The binder in these rounds covers a patch of an ArnR1-like winged helix-turn-helix domain-containing protein from Nitrososphaeria. The patch takes in the end of a helix and the loop after it, a neighboring strand, and a second stretch of loop and helix.

Target: MAAVIRSQRSESKVKAKGYRTHYDCVYDALLYLKNQPIPLTKYRISTNKHTLTSLLSNQFIKPVTNKNLILNSEYTDVPHYTISPKGIEYIKRYESLKQLFTD

Starting nanobody: DVQLVESGGGLVQPGGSLRLSCAASESDFQERSAAWYRQGPGEQRELVAVIYSFYITKYADSVKGRFTISRDNAKNMVYLLMSNLRPEDTAVYYCNRSKSDPWGQGTQVTVSS

Structure prediction before any mutation:
């Protein structure tokens, strides 16, 4: 039943997303997370399931174990993440590659 | 050099007030989120307050109602107004705009009973 949300999120949203590559989506999510002063839950980092899977499986983001870094006790049971050193490296390499096309 | 410079700490009696300032060296037209953390003697660093963009602030329960985080984007400044200070607020206070950035030296706040 929940699988059929017919016309509300349908074709137009999917087509708009088709203009970004997977690598662009990973970059956007990592840059957003890097620029936050606090850890975020995964769906605040990205609403795109494929992007989230890639961030986690490649360890571009890492879970926070120190609960002192999380304000709201209601969120202590929900994992929060920060950018990993590998995630920072992805940003640097992505930006370096893009610069070749604008020089 | 240090990306963020904290200032405004000092000695204050319980019930007193202080305003901490955080100056960023880089321009921040994007109105990035910012946060204040603190580390008391023998304690781990803890998040105290966060300001998102223009309109959302959140606070640790221990300071809610007493501390106010604010920002001035034109001056690239973030502030923490601390009121009704208690001895347990004694700590080095740090500001941060990115978890990937190194911590500054912080500013010491001492509330002496």
């Amino acid at each position: 039943m929940a699988a059929v949300i017919r016309s509300q999120r349908s074709e137009s949203k999917v087509k708009a997303k088709g203009y970004r590559t997977h690598y662009d989506c990973v970059y956007d999510a990592l840059l957003y997370l890097k620029n936050q002063p606090i850890p975020l839950t995964k769906y605040r980092i990205s609403t795109n399931k494929h992007t989230l899977t890639s961030l986690l499986s490649n360890q571009f983001i890492k879970p926070v174990t120190n609960k002192n870094l999380i304000l709201n006790s209601e969120y202590t049971d929900v994992p929060h993440y920060t950018i990993s050193p590998k995630g920072i490296e992805y940003i640097k390499r992505y930006e370096s590659l893009k610069q070749l096309f604008t020089d | 050099d240090v990306q963020l410079v904290e200032s405004g700490g000092g000695l204050v009696q319980p019930g007193g007030s202080l305003r901490l300032s955080c100056a960023a060296s880089e321009s921040d037209f994007q109105e990035r989120s910012a946060a204040w953390y603190r580390q008391g003697p023998g304690e781990q660093r803890e998040l105290v307050a966060v300001i998102y963009s223009f309109y959302i602030t959140k606070y640790a329960d221990s300071v809610k109602g007493r501390f106010t985080i604010s920002r001035d984007n034109a001056k690239n400044m973030v502030y923490l107004l601390m009121s009704n200070l208690r001895p347990e607020d004694t700590a080095v206070y740090y500001c941060n705009r990115s978890k990937s950035d190194p911590w500054g030296q912080g500013t010491q706040v001492t509330v002496s009973s």

Every structure and outcome here is a model's prediction, plausible but never checked by measurement. Residues are numbered sequentially along each chain, not by an antibody scheme. Each round makes one change to the binder and compares it with the incumbent, the best design so far. The first incumbent is the starting nanobody, which the model cannot place on the target with confidence.

Round 1. What does R97L do in CDR3? It trades a positive charge for a branched hydrocarbon, at a position with no established contacts.

Result: The variant scores below the incumbent. Its placement is just as uncertain, so no contact explains the drop.

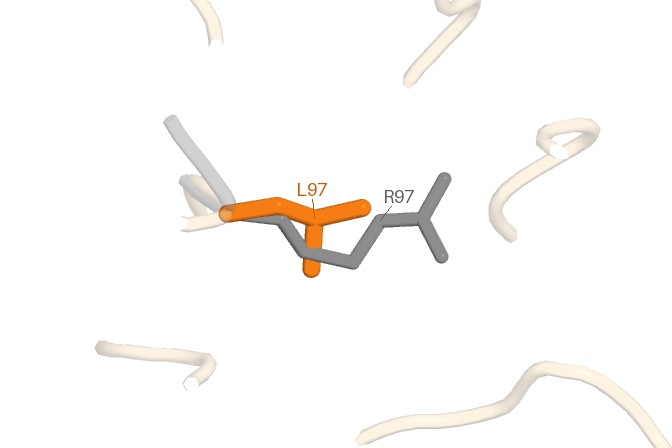
R97L, with the old binder laid onto the new pose and no target residue near enough to draw; close-ups show old side chains in gray, new ones in orange and target residues in blue. Here and below, any dashes link polar atoms that lie close in one sampled model; the text counts only contacts that most of the models share.

Round 2. How does S98F fare next door? A large aromatic ring replaces a small hydroxyl side chain that has no known partner.

Result: The calculation disfavors it. The binder still has no dependable pose, and the cause stays open.

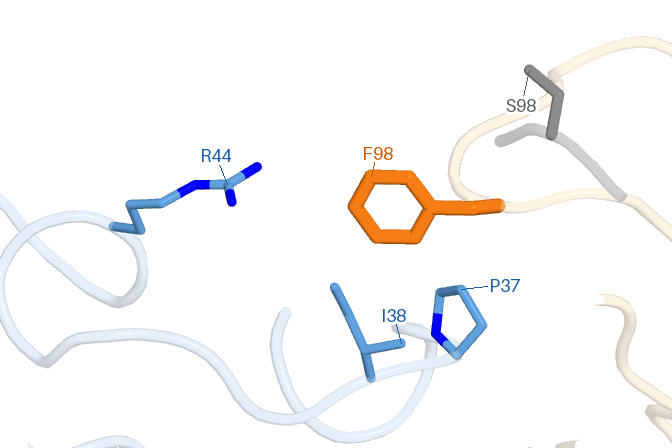
S98F with target P37, I38 and R44, the old binder laid onto the new pose.

Round 3. What follows from Y52A, which strips the ring from a CDR2 tyrosine with no assigned contacts?

Result: Predicted affinity falls. Neither version is placed reliably, so it is unclear whether the ring serves the interface or the nanobody's own structure.

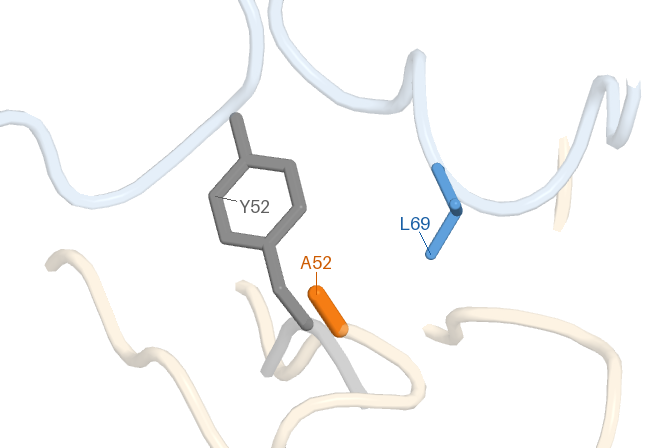
Y52A with target L69, the old binder laid onto the new pose.

Round 4. How does S98D compare? The CDR3 serine, still without a known partner, becomes a short acidic residue.

Result: By the model, this variant is less likely to bind. No trustworthy pose emerges to show why.

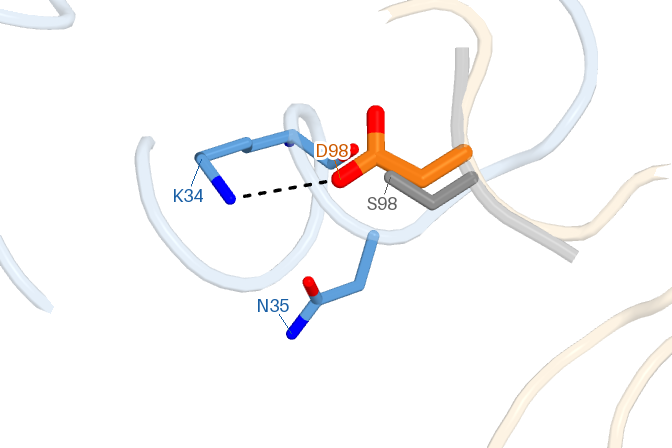
S98D with target K34 and N35, the old binder laid onto the new pose.

Round 5. What is the effect of Y59N, a small amide in place of another CDR2 tyrosine whose contacts are unknown?

Result: The two designs score about level, and the pose stays unresolved. The starting sequence remains the incumbent.

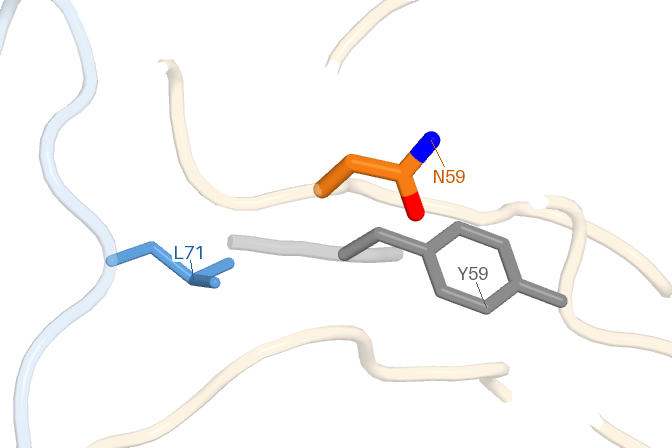
Y59N with target L71.

Round 6. What happens with A34Y in CDR1? A methyl group with no established contacts gives way to a phenol ring.

Result: The calculation favors the change, and this design becomes the incumbent. The model now settles on a pose, in which binder Y34 grazes target P37. So light a touch hardly explains the gain. The tyrosine may instead help shape the surrounding binding face.

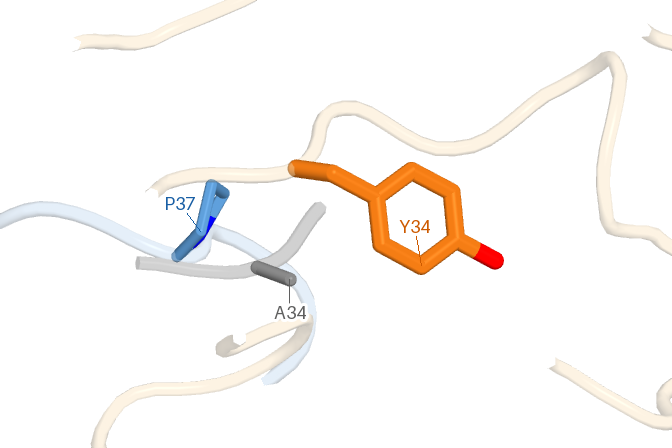
A34Y with target P37.

Round 7. What does R32V do to this design? The CDR1 arginine just brushes target N35, and valine is shorter and nonpolar.

Result: Predicted affinity falls sharply, and the pose becomes uncertain again. The faint contact does not account for so large a loss. Arginine may also support the conformation of its loop.

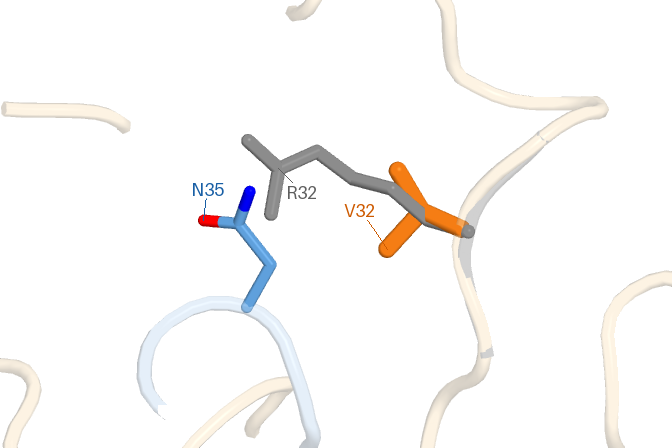
R32V with target N35, the variant laid onto the earlier design's pose.

Round 8. How does S33D fare? This CDR1 serine rests against target P37, and the change puts a negative charge there.

Result: The variant scores far below the incumbent and has no reliable placement. A likely reason is that a carboxylate pressed against a proline ring gives up water without gaining a hydrogen-bond donor.

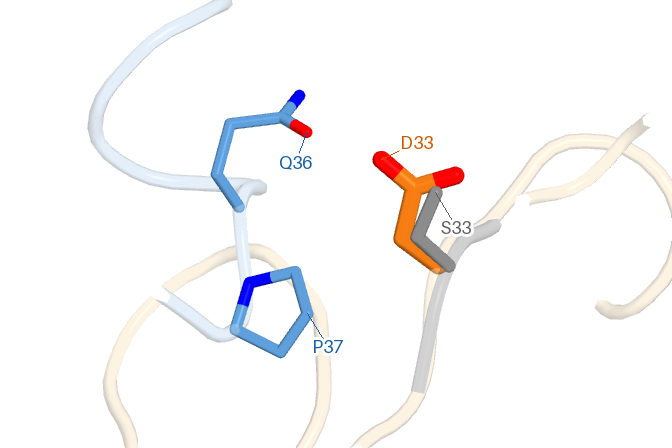
S33D with target Q36 and P37, the variant laid onto the earlier design's pose.

Round 9. What comes of Y34R, which swaps the ring grazing target P37 for a long, positively charged chain?

Result: The model rates it less likely to bind and no longer finds a firm pose. Tyrosine outperforms both alanine and arginine here, which suggests that the aromatic ring matters more than length alone.

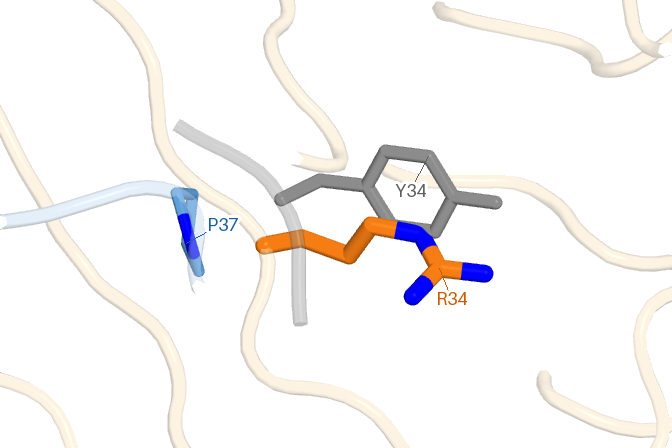
Y34R with target P37.

Round 10. What is the effect of A35L? The CDR1 alanine lies against target P37, and leucine adds hydrophobic bulk.

Result: The calculation strongly disfavors it, and confidence in the pose is lost. The methyl group probably fills the available room already, so leucine would crowd the proline.

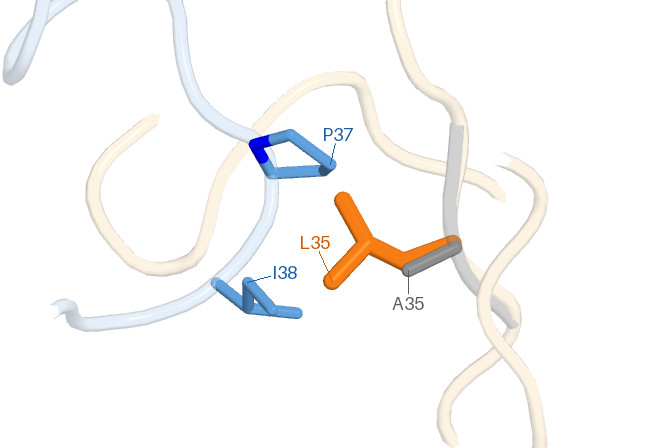
A35L with target P37 and I38, the variant laid onto the earlier design's pose.

Round 11. How does S98D behave in the design carrying A34Y? Here the serine hydrogen-bonds to the backbone of target K34.

Result: Predicted affinity falls, and the binder loses its defined position. Serine can donate a hydrogen bond to a backbone carbonyl, plausibly its role at this helix end. Aspartate cannot, and neither can the phenylalanine tried earlier.

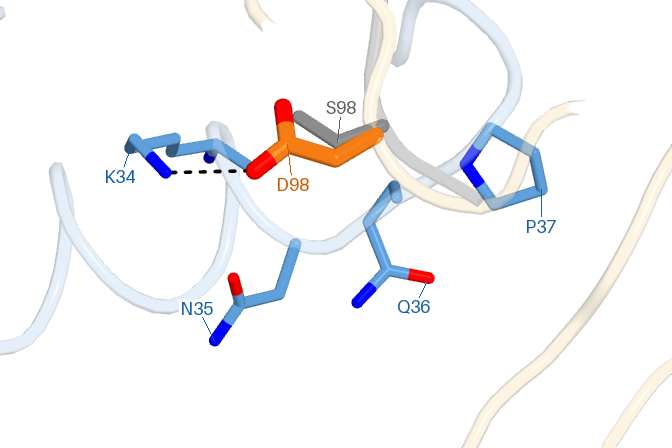
S98D with target K34, N35, Q36 and P37.

Round 12. What does N96Y do? This asparagine at the base of CDR3 makes only glancing contact with target P37, and tyrosine is larger and aromatic.

Result: The variant scores above the incumbent and replaces it, keeping A34Y. Binder Y96 packs against P37, a pairing that probably works because proline rings sit well on aromatic faces.

Other contacts shift too and may share in the gain. Binder K99 leaves target P37, I38 and P39, settles against I83 and forms a backbone-to-backbone hydrogen bond with K34. The backbone of binder R45 gains a hydrogen bond to target N66.

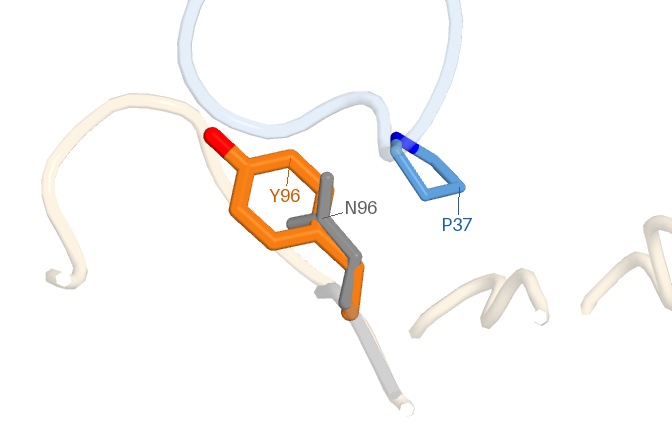
N96Y with target P37.

Round 13. What follows from K99M, which removes a charge from CDR3 but keeps a long, flexible chain? The lysine lies against target K34 and I83, with its backbone hydrogen-bonded to that of K34.

Result: By the model, the variant is more likely to bind, and it is carried forward with both earlier tyrosines. Binder M99 keeps the old contacts, extends its packing to target L33, Q36 and T82, and adds a backbone hydrogen bond with Q36. Methionine can probably nestle between helix and strand without the cost of burying a charge near the target's own lysine.

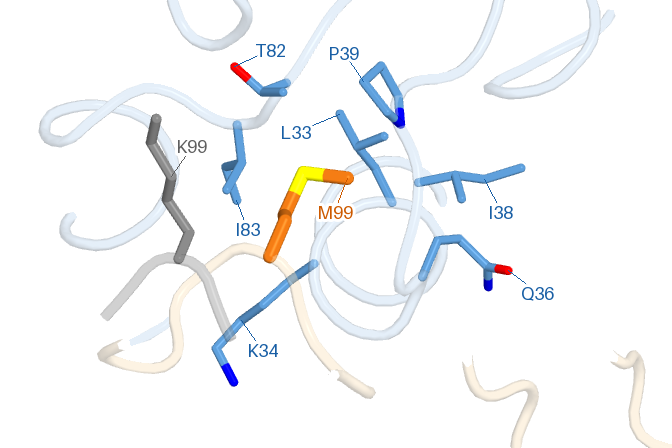
K99M with target L33, K34, Q36, I38, P39, T82 and I83.

Round 14. How does R97Y compare? The CDR3 arginine skims target N35, Q36 and P37, and the change offers them a ring.

Result: The calculation disfavors it. Tyrosine skims the same residues, and binder R32 gains a hydrogen bond to target N35. However, binder Y96 loses its packing on P37. Binder M99 shifts toward target P37 and I38, giving up L33 and the backbone bond with K34. This displacement of the neighbors likely outweighs the new bond.

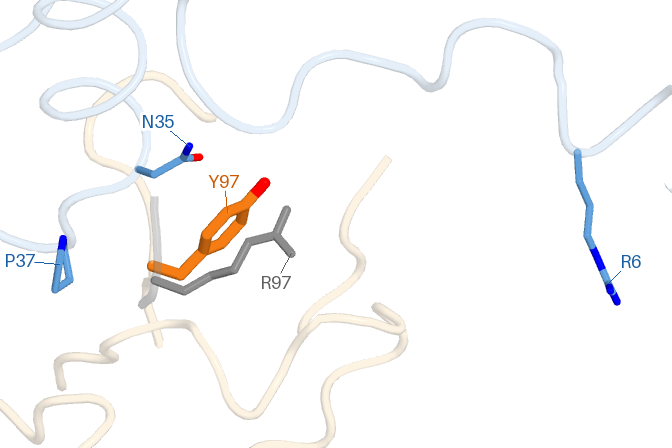
R97Y with target R6, N35 and P37.

Round 15. What happens with S98P? The serine hydrogen-bonds to the backbone of target K34, and proline brings a rigid ring.

Result: Predicted affinity falls steeply. The hydrogen bond is gone, and the proline only brushes target K34 and Q36. Binder M99 loses its packing on target L33 and Q36, and binder D61 parts from target N72. Like the other replacements here, proline lacks the hydroxyl, and it may also bend CDR3 out of position.

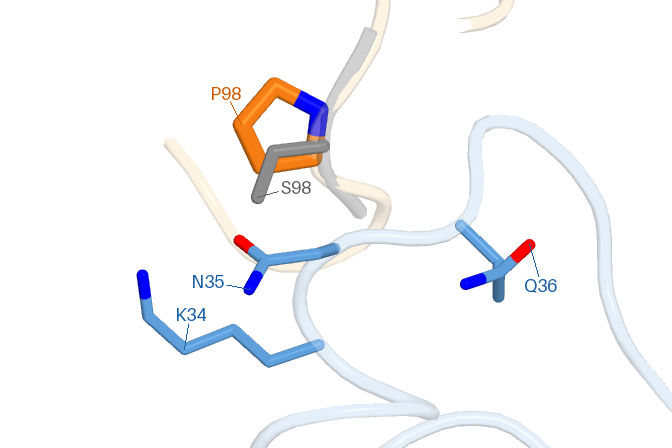
S98P with target K34, N35 and Q36.

Round 16. What is the effect of R32G, which removes the CDR1 side chain that lightly touches target N35?

Result: It scores below the incumbent. Glycine makes no lasting contact with the target, and binder D61 loses its hold on target N72. Together with the valine result, this suggests that arginine contributes more than its slight contact reveals.

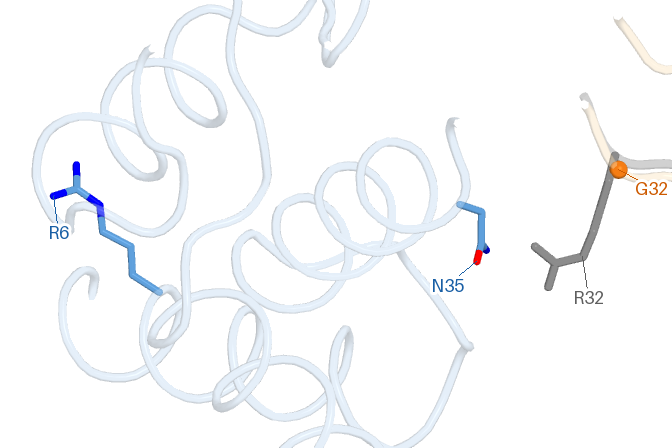
R32G with target R6 and N35.

Round 17. How does R97W fare? The largest aromatic side chain replaces the arginine skimming target N35, Q36 and P37.

Result: The model finds this variant less likely to bind. Tryptophan does pack against target N35, but binder Y96 comes off P37, and binder M99 moves from target L33 and K34 to P37, I38 and P39. As with tyrosine, a local gain seems to cost better contacts on either side. Leucine also scored below arginine, though without a pose to interpret.

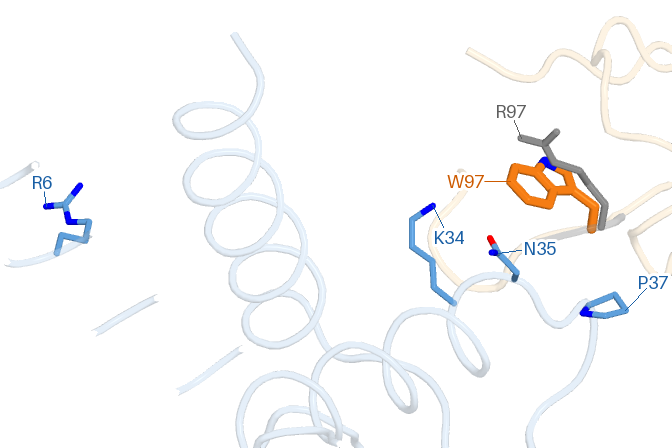
R97W with target R6, K34, N35 and P37.

The best design overall is the one from round 13, carrying A34Y+N96Y+K99M. It scores far above the start, and the model is moderately confident of its interface.

Final nanobody: DVQLVESGGGLVQPGGSLRLSCAASESDFQERSYAWYRQGPGEQRELVAVIYSFYITKYADSVKGRFTISRDNAKNMVYLLMSNLRPEDTAVYYCYRSMSDPWGQGTQVTVSS

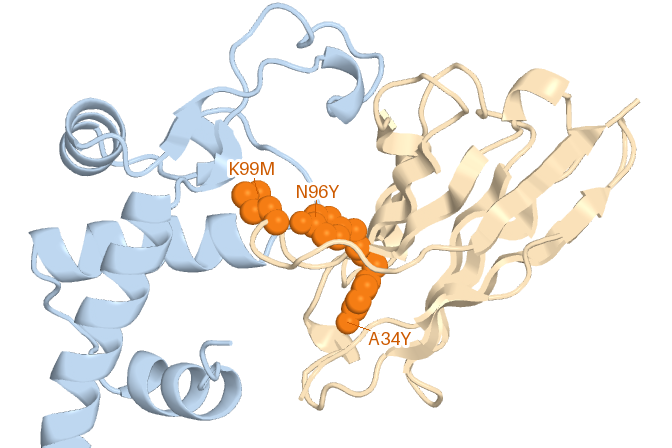
The final complex, with the target in pale blue, the binder in pale orange and the side chains that differ from the start as orange spheres.

The predictions favor a binder that closely surrounds target P37, with small residues at binder positions 33 and 35 and tyrosines at 34 and 96. In CDR3 they favor serine at 98, hydrogen-bonded to the backbone of target K34. They also favor uncharged methionine at 99, whose side chain reaches target L33, T82 and I83 while its backbone pairs with K34 and Q36.

Other modelled contacts go untested by any change. Binder Y37 hydrogen-bonds to the backbone of target P37, and binder S100 lies against target K34 and I88. Binder L47, V50 and K58 together cover the hydrophobic target residues I38, L69 and L71. Binder Q44, R45, E46 and D61 meet the target's asparagines N66, N68 and N72.

The predictions argue against a negative charge at binder position 33, added bulk at 35, arginine at 34, alanine at 52, and phenylalanine, aspartate or proline at 98. They also favor keeping the arginines at 32 and 97, light as their contacts are. At 97 in particular, a large ring appears to pull the binder's Y96 and M99 away from their preferred places.